Student: What is the target?

Tutor: An acylphosphatase from Campylobacterales, a small enzyme that hydrolyses acyl phosphates.

Student: Here is the target sequence: MKRYRCIVKGVVQGVWYRKHVAEAAEAAGFLGYVQNLPDGSVEAVADMEAERLEEFEKILKKGSPLSQVESIVCEEVPYDTPFHDFRIVR

And the starting nanobody: EVKLVESGGGLVQPGGSLRLSCAASGSSRTLFVMGWYRQTPGKQRDLVADIFSSGFTDYGDSVKGRFTISRDNTKNTVYLQMNSLKPEDTAVYYCYGYYVYSDSYWGQGTQVTVSS

Predicted structure:
């Protein structure tokens, strides 16, 4: 079990991106959060086995019907307090 | 392959109501999300409403309180009850849906016209 922090750039704010990602991530059994960043990107943080990173990236790439994802960069970060759901953070 | 078919569009006076339906065929799996976009003449497409298999619903700001989305998992069908219709609601309404990890499926659209 590892924690990944992903930065998603593109048309990803104001298009219901976080809501669609959070629902898909929860349905797929991921625990973590998504948050809009001040620069217009979205941060997605989730705990998973490394083999599932590709699945998580597919969720982030799909986003919402109106989103246009230009890049996703994920990196492993220190494991911290466990997540218990997948939430939208402001 | 999944096929989405809309129905229920038409002409209605301001303040009237319409109920749209969209049925999915070609698979017995429940779609993860089903909902509608609309496209008005000369404007970008808007998300009108959608409903997730979890029961979570989204509504566009301009339709909140007037439109209600629901689904019937037995029929793999989504419904949009549109009340208190305004001329600004005039558009082609496109059904959409997708599974987790799939591309979106789209219907062909149904015209809704609100005028005196």
């Amino acid at each position: 079990m590892k924690r990944y922090r992903c930065i998603v750039k593109g048309v990803v704010q104001g298009v219901w991106y976080r809501k669609h990602v959070a629902e898909a991530a929860e349905a797929a059994g991921f625990l973590g959060y998504v948050q809009n960043l001040p620069d217009g990107s979205v941060e997605a943080v989730a705990d998973m086995e490394a083999e599932r990173l590709e699945e998580f990236e597919k969720i982030l790439k799909k986003g919402s019907p109106l989103s246009q994802v230009e890049s996703i960069v994920c990196e492993e970060v220190p494991y911290d307090t466990p997540f218990h759901d997948f939430r939208i953070v402001r | 392959e999944v096929k989405l078919v809309e129905s229920g569009g038409g002409l209605v006076q301001p303040g009237g109501s319409l109920r749209l339906s969209c049925a999915a065929s070609g698979s017995s799996r429940t779609l993860f999300v089903m909902g509608w976009y609309r496209q008005t003449p000369g404007k970008q497409r808007d998300l009108v409403a959608d409903i997730f298999s979890s029961g979570f619903t989204d509504y566009g700001d301009s339709v909140k309180g007037r439109f209600t989305i629901s689904r019937d998992n037995t029929k793999n069908t989504v419904y949009l009850q549109m009340n208190s219709l305004k001329p600004e609601d005039t558009a082609v309404y496109y059904c959409y849906g997708y599974y987790v990890y799939s591309d979106s499926y789209w219907g062909q659209g149904t015209q809704v016209t609100v005028s005196s």

Which site are we considering?

Tutor: A surface of the target formed mainly by two helices and their neighbouring loops. Numbering runs sequentially along each chain, without an antibody scheme. Every structure and outcome here is computed, and none is confirmed by experiment. Each mutant is built on and compared with the incumbent, the best design so far. Initially that is the starting nanobody, which has no reliable predicted pose.

Student: What does F32S in the binder's CDR1 do?

Tutor: It ranks worse. A small hydroxyl side chain replaces an aromatic ring, but neither version docks convincingly, so contacts cannot say why.

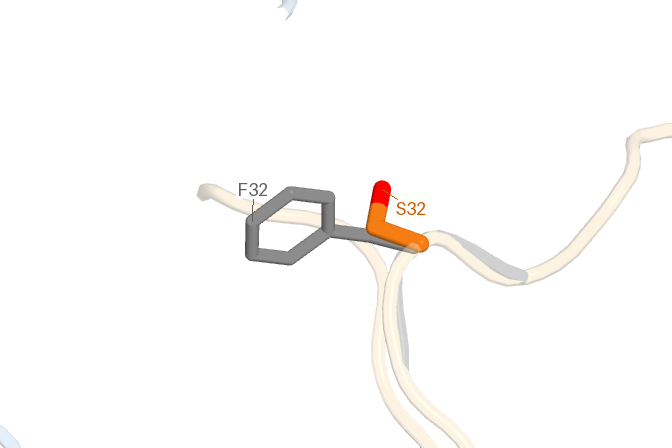
F32S, with the old binder laid onto the new pose and no target residue near enough to draw; close-ups show old side chains in gray, new ones in orange and target residues in blue. The close-ups each come from a single predicted structure, whose polar contacts are dashed; the text follows the consensus of the predictions, so the two can differ.

Student: How about S54K and D58S in CDR2, with Y101K in CDR3?

Tutor: The combination is predicted to be deleterious. It adds positive charge, but the pose stays uncertain and no single mutation can be blamed.

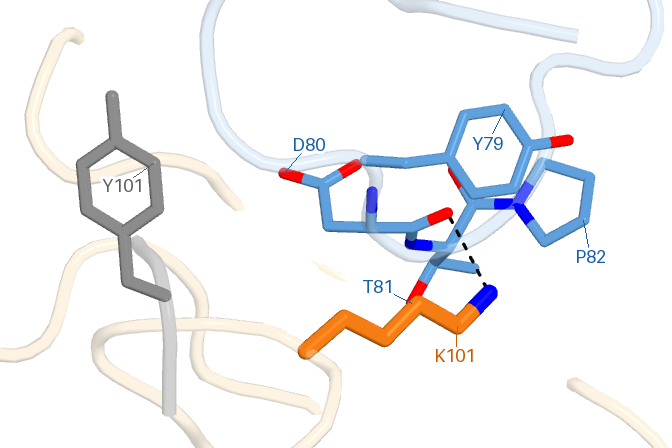
Y101K near target Y79, D80, T81 and P82, with the old binder laid onto the new pose.

Student: And F52I in CDR2?

Tutor: This mutant is expected to be a weaker binder. Isoleucine stays hydrophobic while giving up the flat ring, and there is still no dependable interface to interpret.

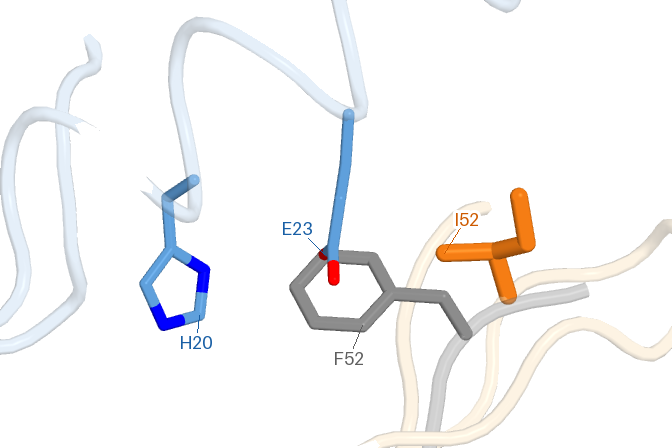
F52I beside target H20 and E23.

Student: What about S54Y and D58I in CDR2, plus Y98F in CDR3?

Tutor: They rank worse together. Making these loops more hydrophobic does not settle the pose, and the individual effects cannot be separated.

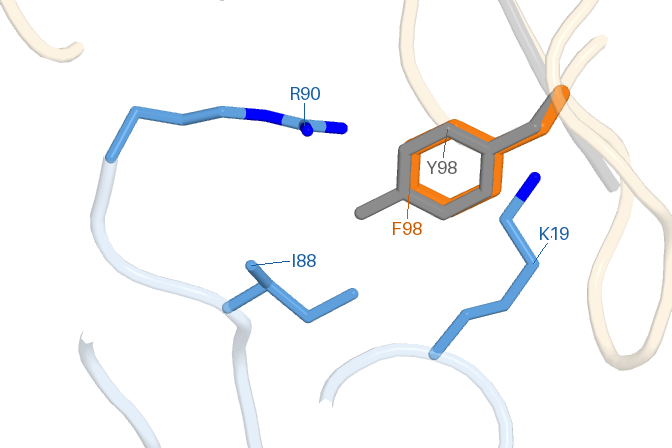
Y98F near target K19, I88 and R90, with the old binder laid onto the new pose.

Student: What happens with Y59F in CDR2?

Tutor: It is predicted to be beneficial and becomes the incumbent. With the hydroxyl gone, the model places the nanobody confidently. F59 only grazes target W16, which hardly explains the gain, so the effect may be indirect.

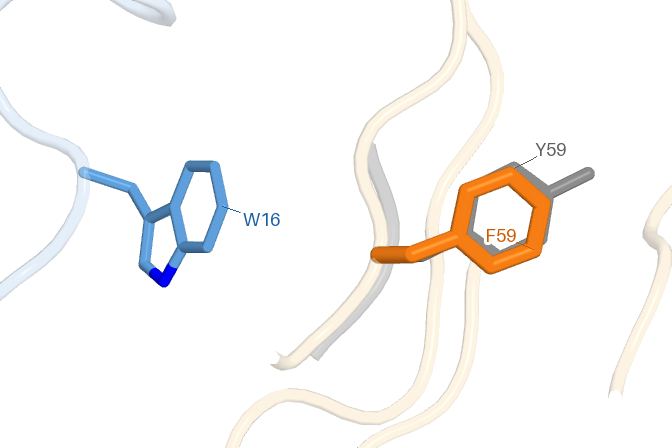
Y59F beside target W16.

Student: Suppose we combine D50T and F56P in CDR2 with Y98F.

Tutor: That ranks far worse, and the pose is lost. In the incumbent, binder D50 and Y98 both hydrogen-bond to target H20. Y98 also lies against target H20, K62 and P65, while binder F56 rests on target E23. Losing the carboxylate, the hydroxyl or the F56 ring could each matter, and proline also constrains the backbone.

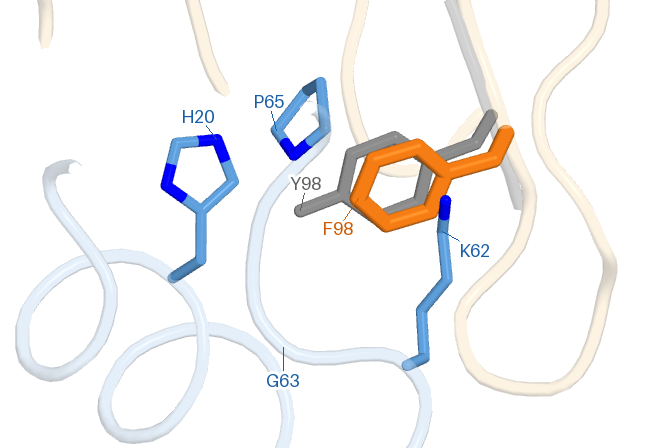
Y98F among target H20, K62, G63 and P65.

Student: What does D58V do alone?

Tutor: It is predicted to be deleterious, leaving no reliable pose. Binder D58 sits against target W16 and K19, forming a salt bridge with the lysine. A branched, nonpolar side chain may suit this partly polar spot poorly.

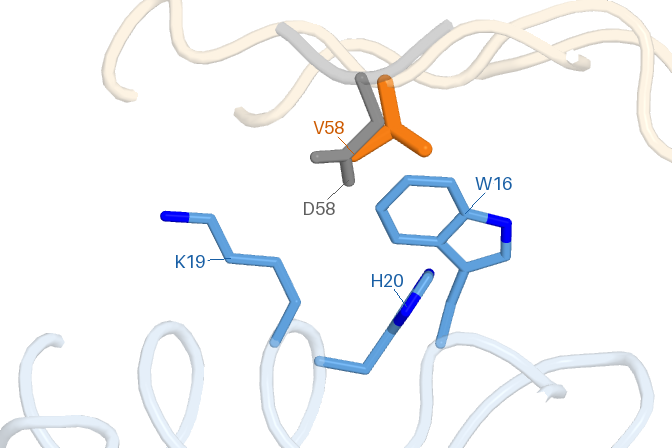
D58V beside target W16, K19 and H20.

Student: And F52H?

Tutor: Expect a much weaker binder from this prediction. Binder F52 lies across target H20 and E23, whereas the histidine version fails to dock convincingly. A smaller, more polar ring probably covers that helix surface less well.

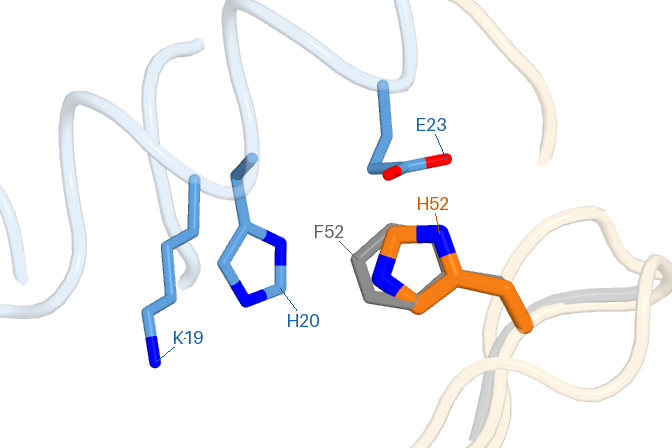
F52H, laid onto the earlier pose, with target K19, H20 and E23.

Student: How does S104G in CDR3 fare?

Tutor: It ranks worse. Serine hydrogen-bonds to target K62, which glycine merely brushes. Binder F56 gains contact with target K19, but that apparently does not make up for the missing side chain.

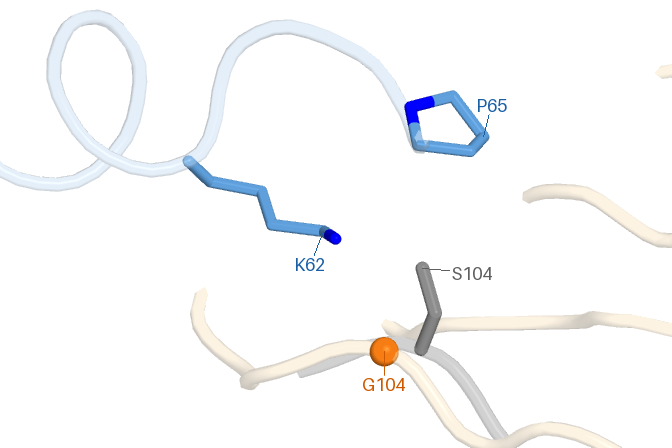
S104G beside target K62 and P65.

Student: What about V33L in CDR1?

Tutor: It is predicted to be strongly deleterious. Valine makes only glancing contact with target H20, yet leucine leaves the pose unresolved. There may be no room for a longer side chain.

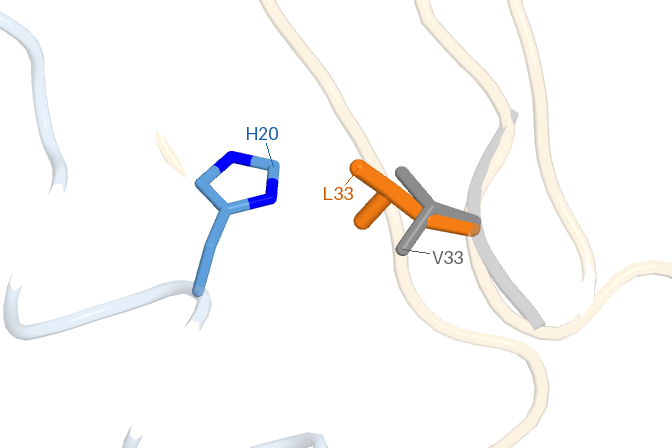
V33L, laid onto the earlier pose, with target H20.

Student: And T30I, in the same loop?

Tutor: The mutant ranks worse. Neither side chain touches the target consistently, and binder S54 even gains a hydrogen bond to target E23, so the contacts leave this decline unexplained.

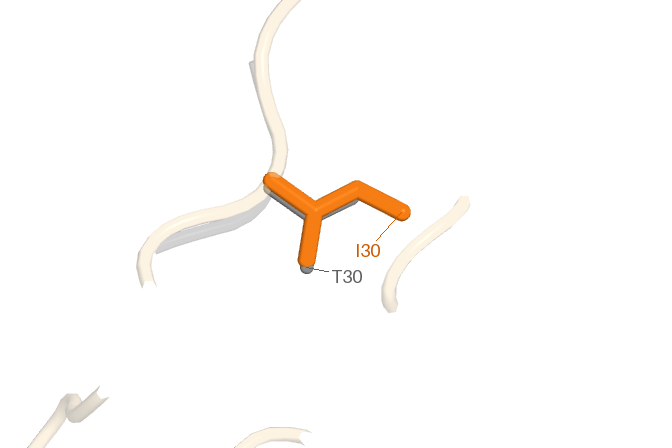
T30I, with no target residue near enough to draw.

Student: What does F32Y do?

Tutor: It is expected to be a far weaker binder, with no dependable pose. Binder F32 rests on target E23, A24 and A27. The small alanines offer a nonpolar shelf, where an added hydroxyl might be crowded or lack a partner.

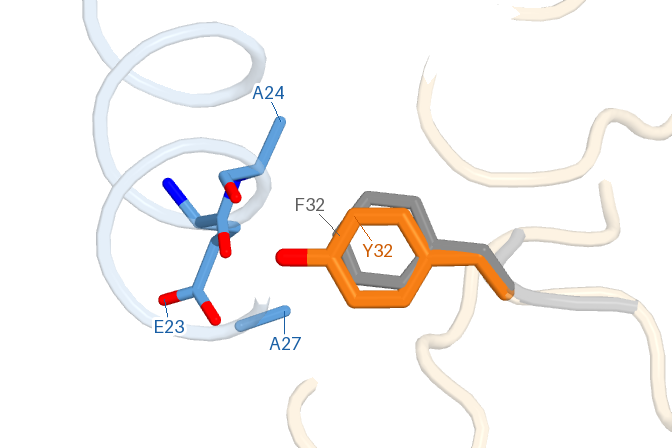
F32Y, laid onto the earlier pose, with target E23, A24 and A27.

Student: How about D58N with V100I and Y101F in CDR3?

Tutor: This mutant ranks better, and all three mutations join Y59F in the incumbent. Binder N58 keeps contact with target W16 but loses the K19 salt bridge. Where V100 only skims target A24 and A27, the larger I100 presses against both and reaches A28. Binder F101 gives up tyrosine's hydrogen bond to target E55 while still lying against target E55, K58 and I59.

Fuller nonpolar packing is a plausible reason, though no mutation can be credited alone. The salt bridge and that hydrogen bond are evidently dispensable in this combination.

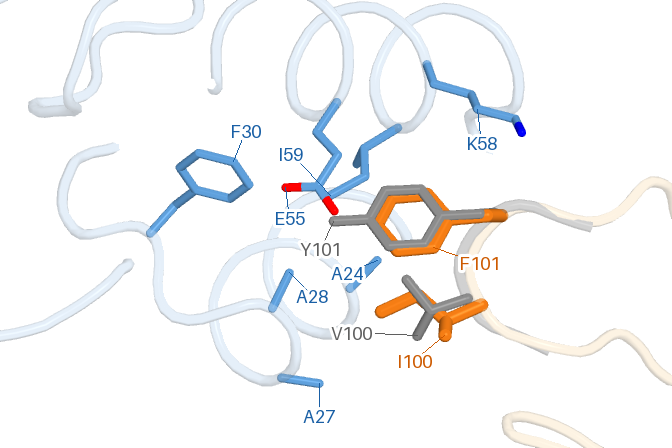
Y101F and V100I among target A24, A27, A28, E55, K58 and I59.

Student: Then what about N58R?

Tutor: It ranks far worse. Asparagine sits against target W16, while arginine leaves no trustworthy pose. Its length and its positive charge near target K19 could both be unfavorable. Considering valine too, this position seems to prefer something short and polar.

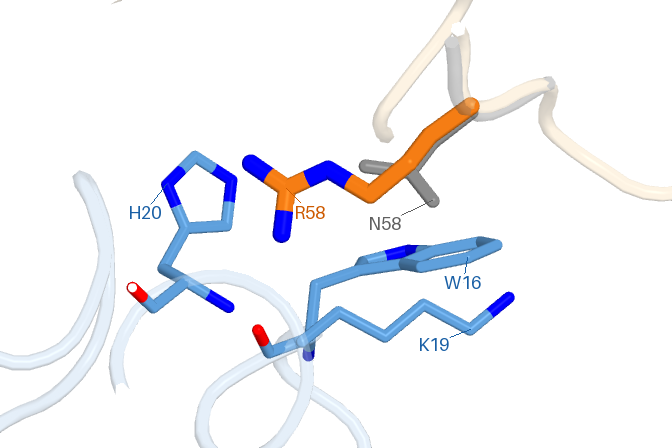
N58R, laid onto the earlier pose, with target W16, K19 and H20.

Student: And S104Y?

Tutor: It is predicted to be strongly beneficial and is carried forward as the incumbent. Serine's hydrogen bond to target K62 gives way to a ring lying against target K62, S64 and P65, with hydrogen bonds to the backbone of G63 and S64. Tyrosine probably suits this loop because it can both cover the surface and reach backbone polar groups.

Elsewhere, binder V33 settles against target H20, binder R45 against target L66, and binder L47 against target V15, while binder Y37 loses contact with target P65.

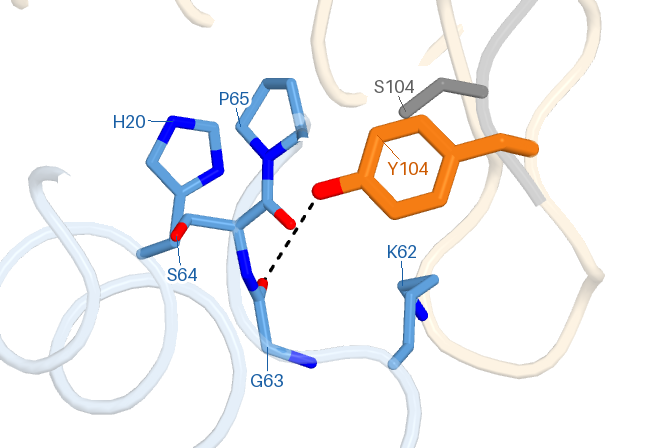
S104Y among target H20, K62, G63, S64 and P65.

Student: What happens with F52Y?

Tutor: The prediction is strongly deleterious. Phenylalanine's contact with target H20 and E23 gives way to an uncertain pose. Since isoleucine and histidine also rank worse, the position appears to need both the shape and the nonpolar character of a plain phenyl ring.

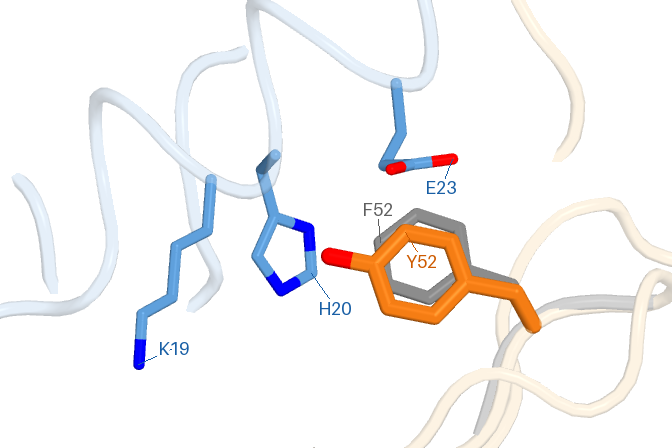
F52Y, laid onto the earlier pose, with target K19, H20 and E23.

Student: How does S102F in CDR3 fare?

Tutor: It is predicted to be neutral, so the incumbent keeps serine. Both residues hydrogen-bond to target K62 through their backbone, which likely explains why the side chain matters little.

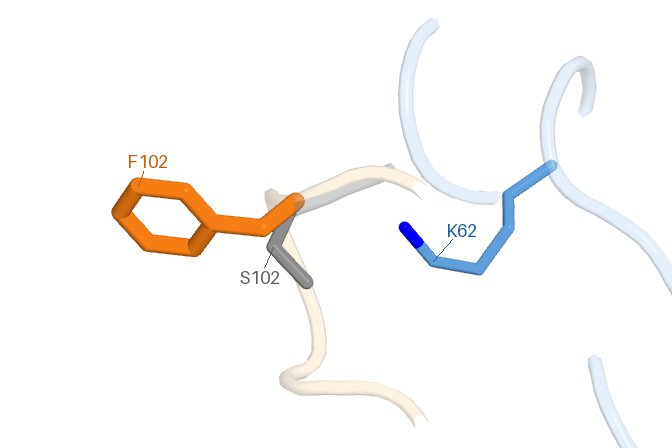
S102F beside target K62.

Student: Which design is best overall?

Tutor: The one carrying D58N, Y59F, V100I, Y101F and S104Y, which ranks far better than the start and has a confident predicted interface. Its sequence is: EVKLVESGGGLVQPGGSLRLSCAASGSSRTLFVMGWYRQTPGKQRDLVADIFSSGFTNFGDSVKGRFTISRDNTKNTVYLQMNSLKPEDTAVYYCYGYYIFSDYYWGQGTQVTVSS

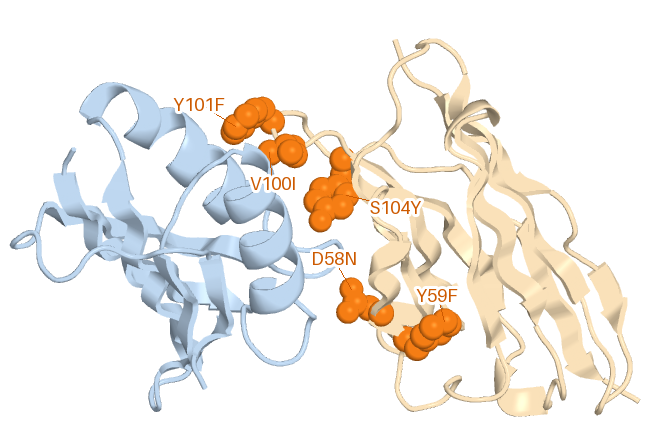
The final complex, with the target in pale blue, the binder in pale orange and side chains differing from the start as orange spheres.

Student: So what does this target want from a binder?

Tutor: Along the helices, the predictions favor closely fitted nonpolar side chains. Binder F32 and F52 cover the stretch from target H20 to A27, with compact V33 against H20. Binder I100 and F101 extend the cover over target A27, A28 and I59, though their mutations are only assessed together with D58N. Target H20 also has hydrogen-bond partners in binder D50 and Y98.

At the target loop following K62, the predictions favor tyrosine at binder position 104, for packing and backbone hydrogen bonds. The backbone of binder residues 99, 100 and 102 holds target K62. Framework residues contribute too, with binder Y37, R45 and L47 against target L66, and binder W106 against target P65. Near target W16, a short polar residue is favored at binder position 58, and phenylalanine over tyrosine at 59.

The predictions argue against making the rings at binder positions 32 and 52 more polar or removing them, lengthening 33, putting valine or arginine at 58, and reducing 104 to glycine.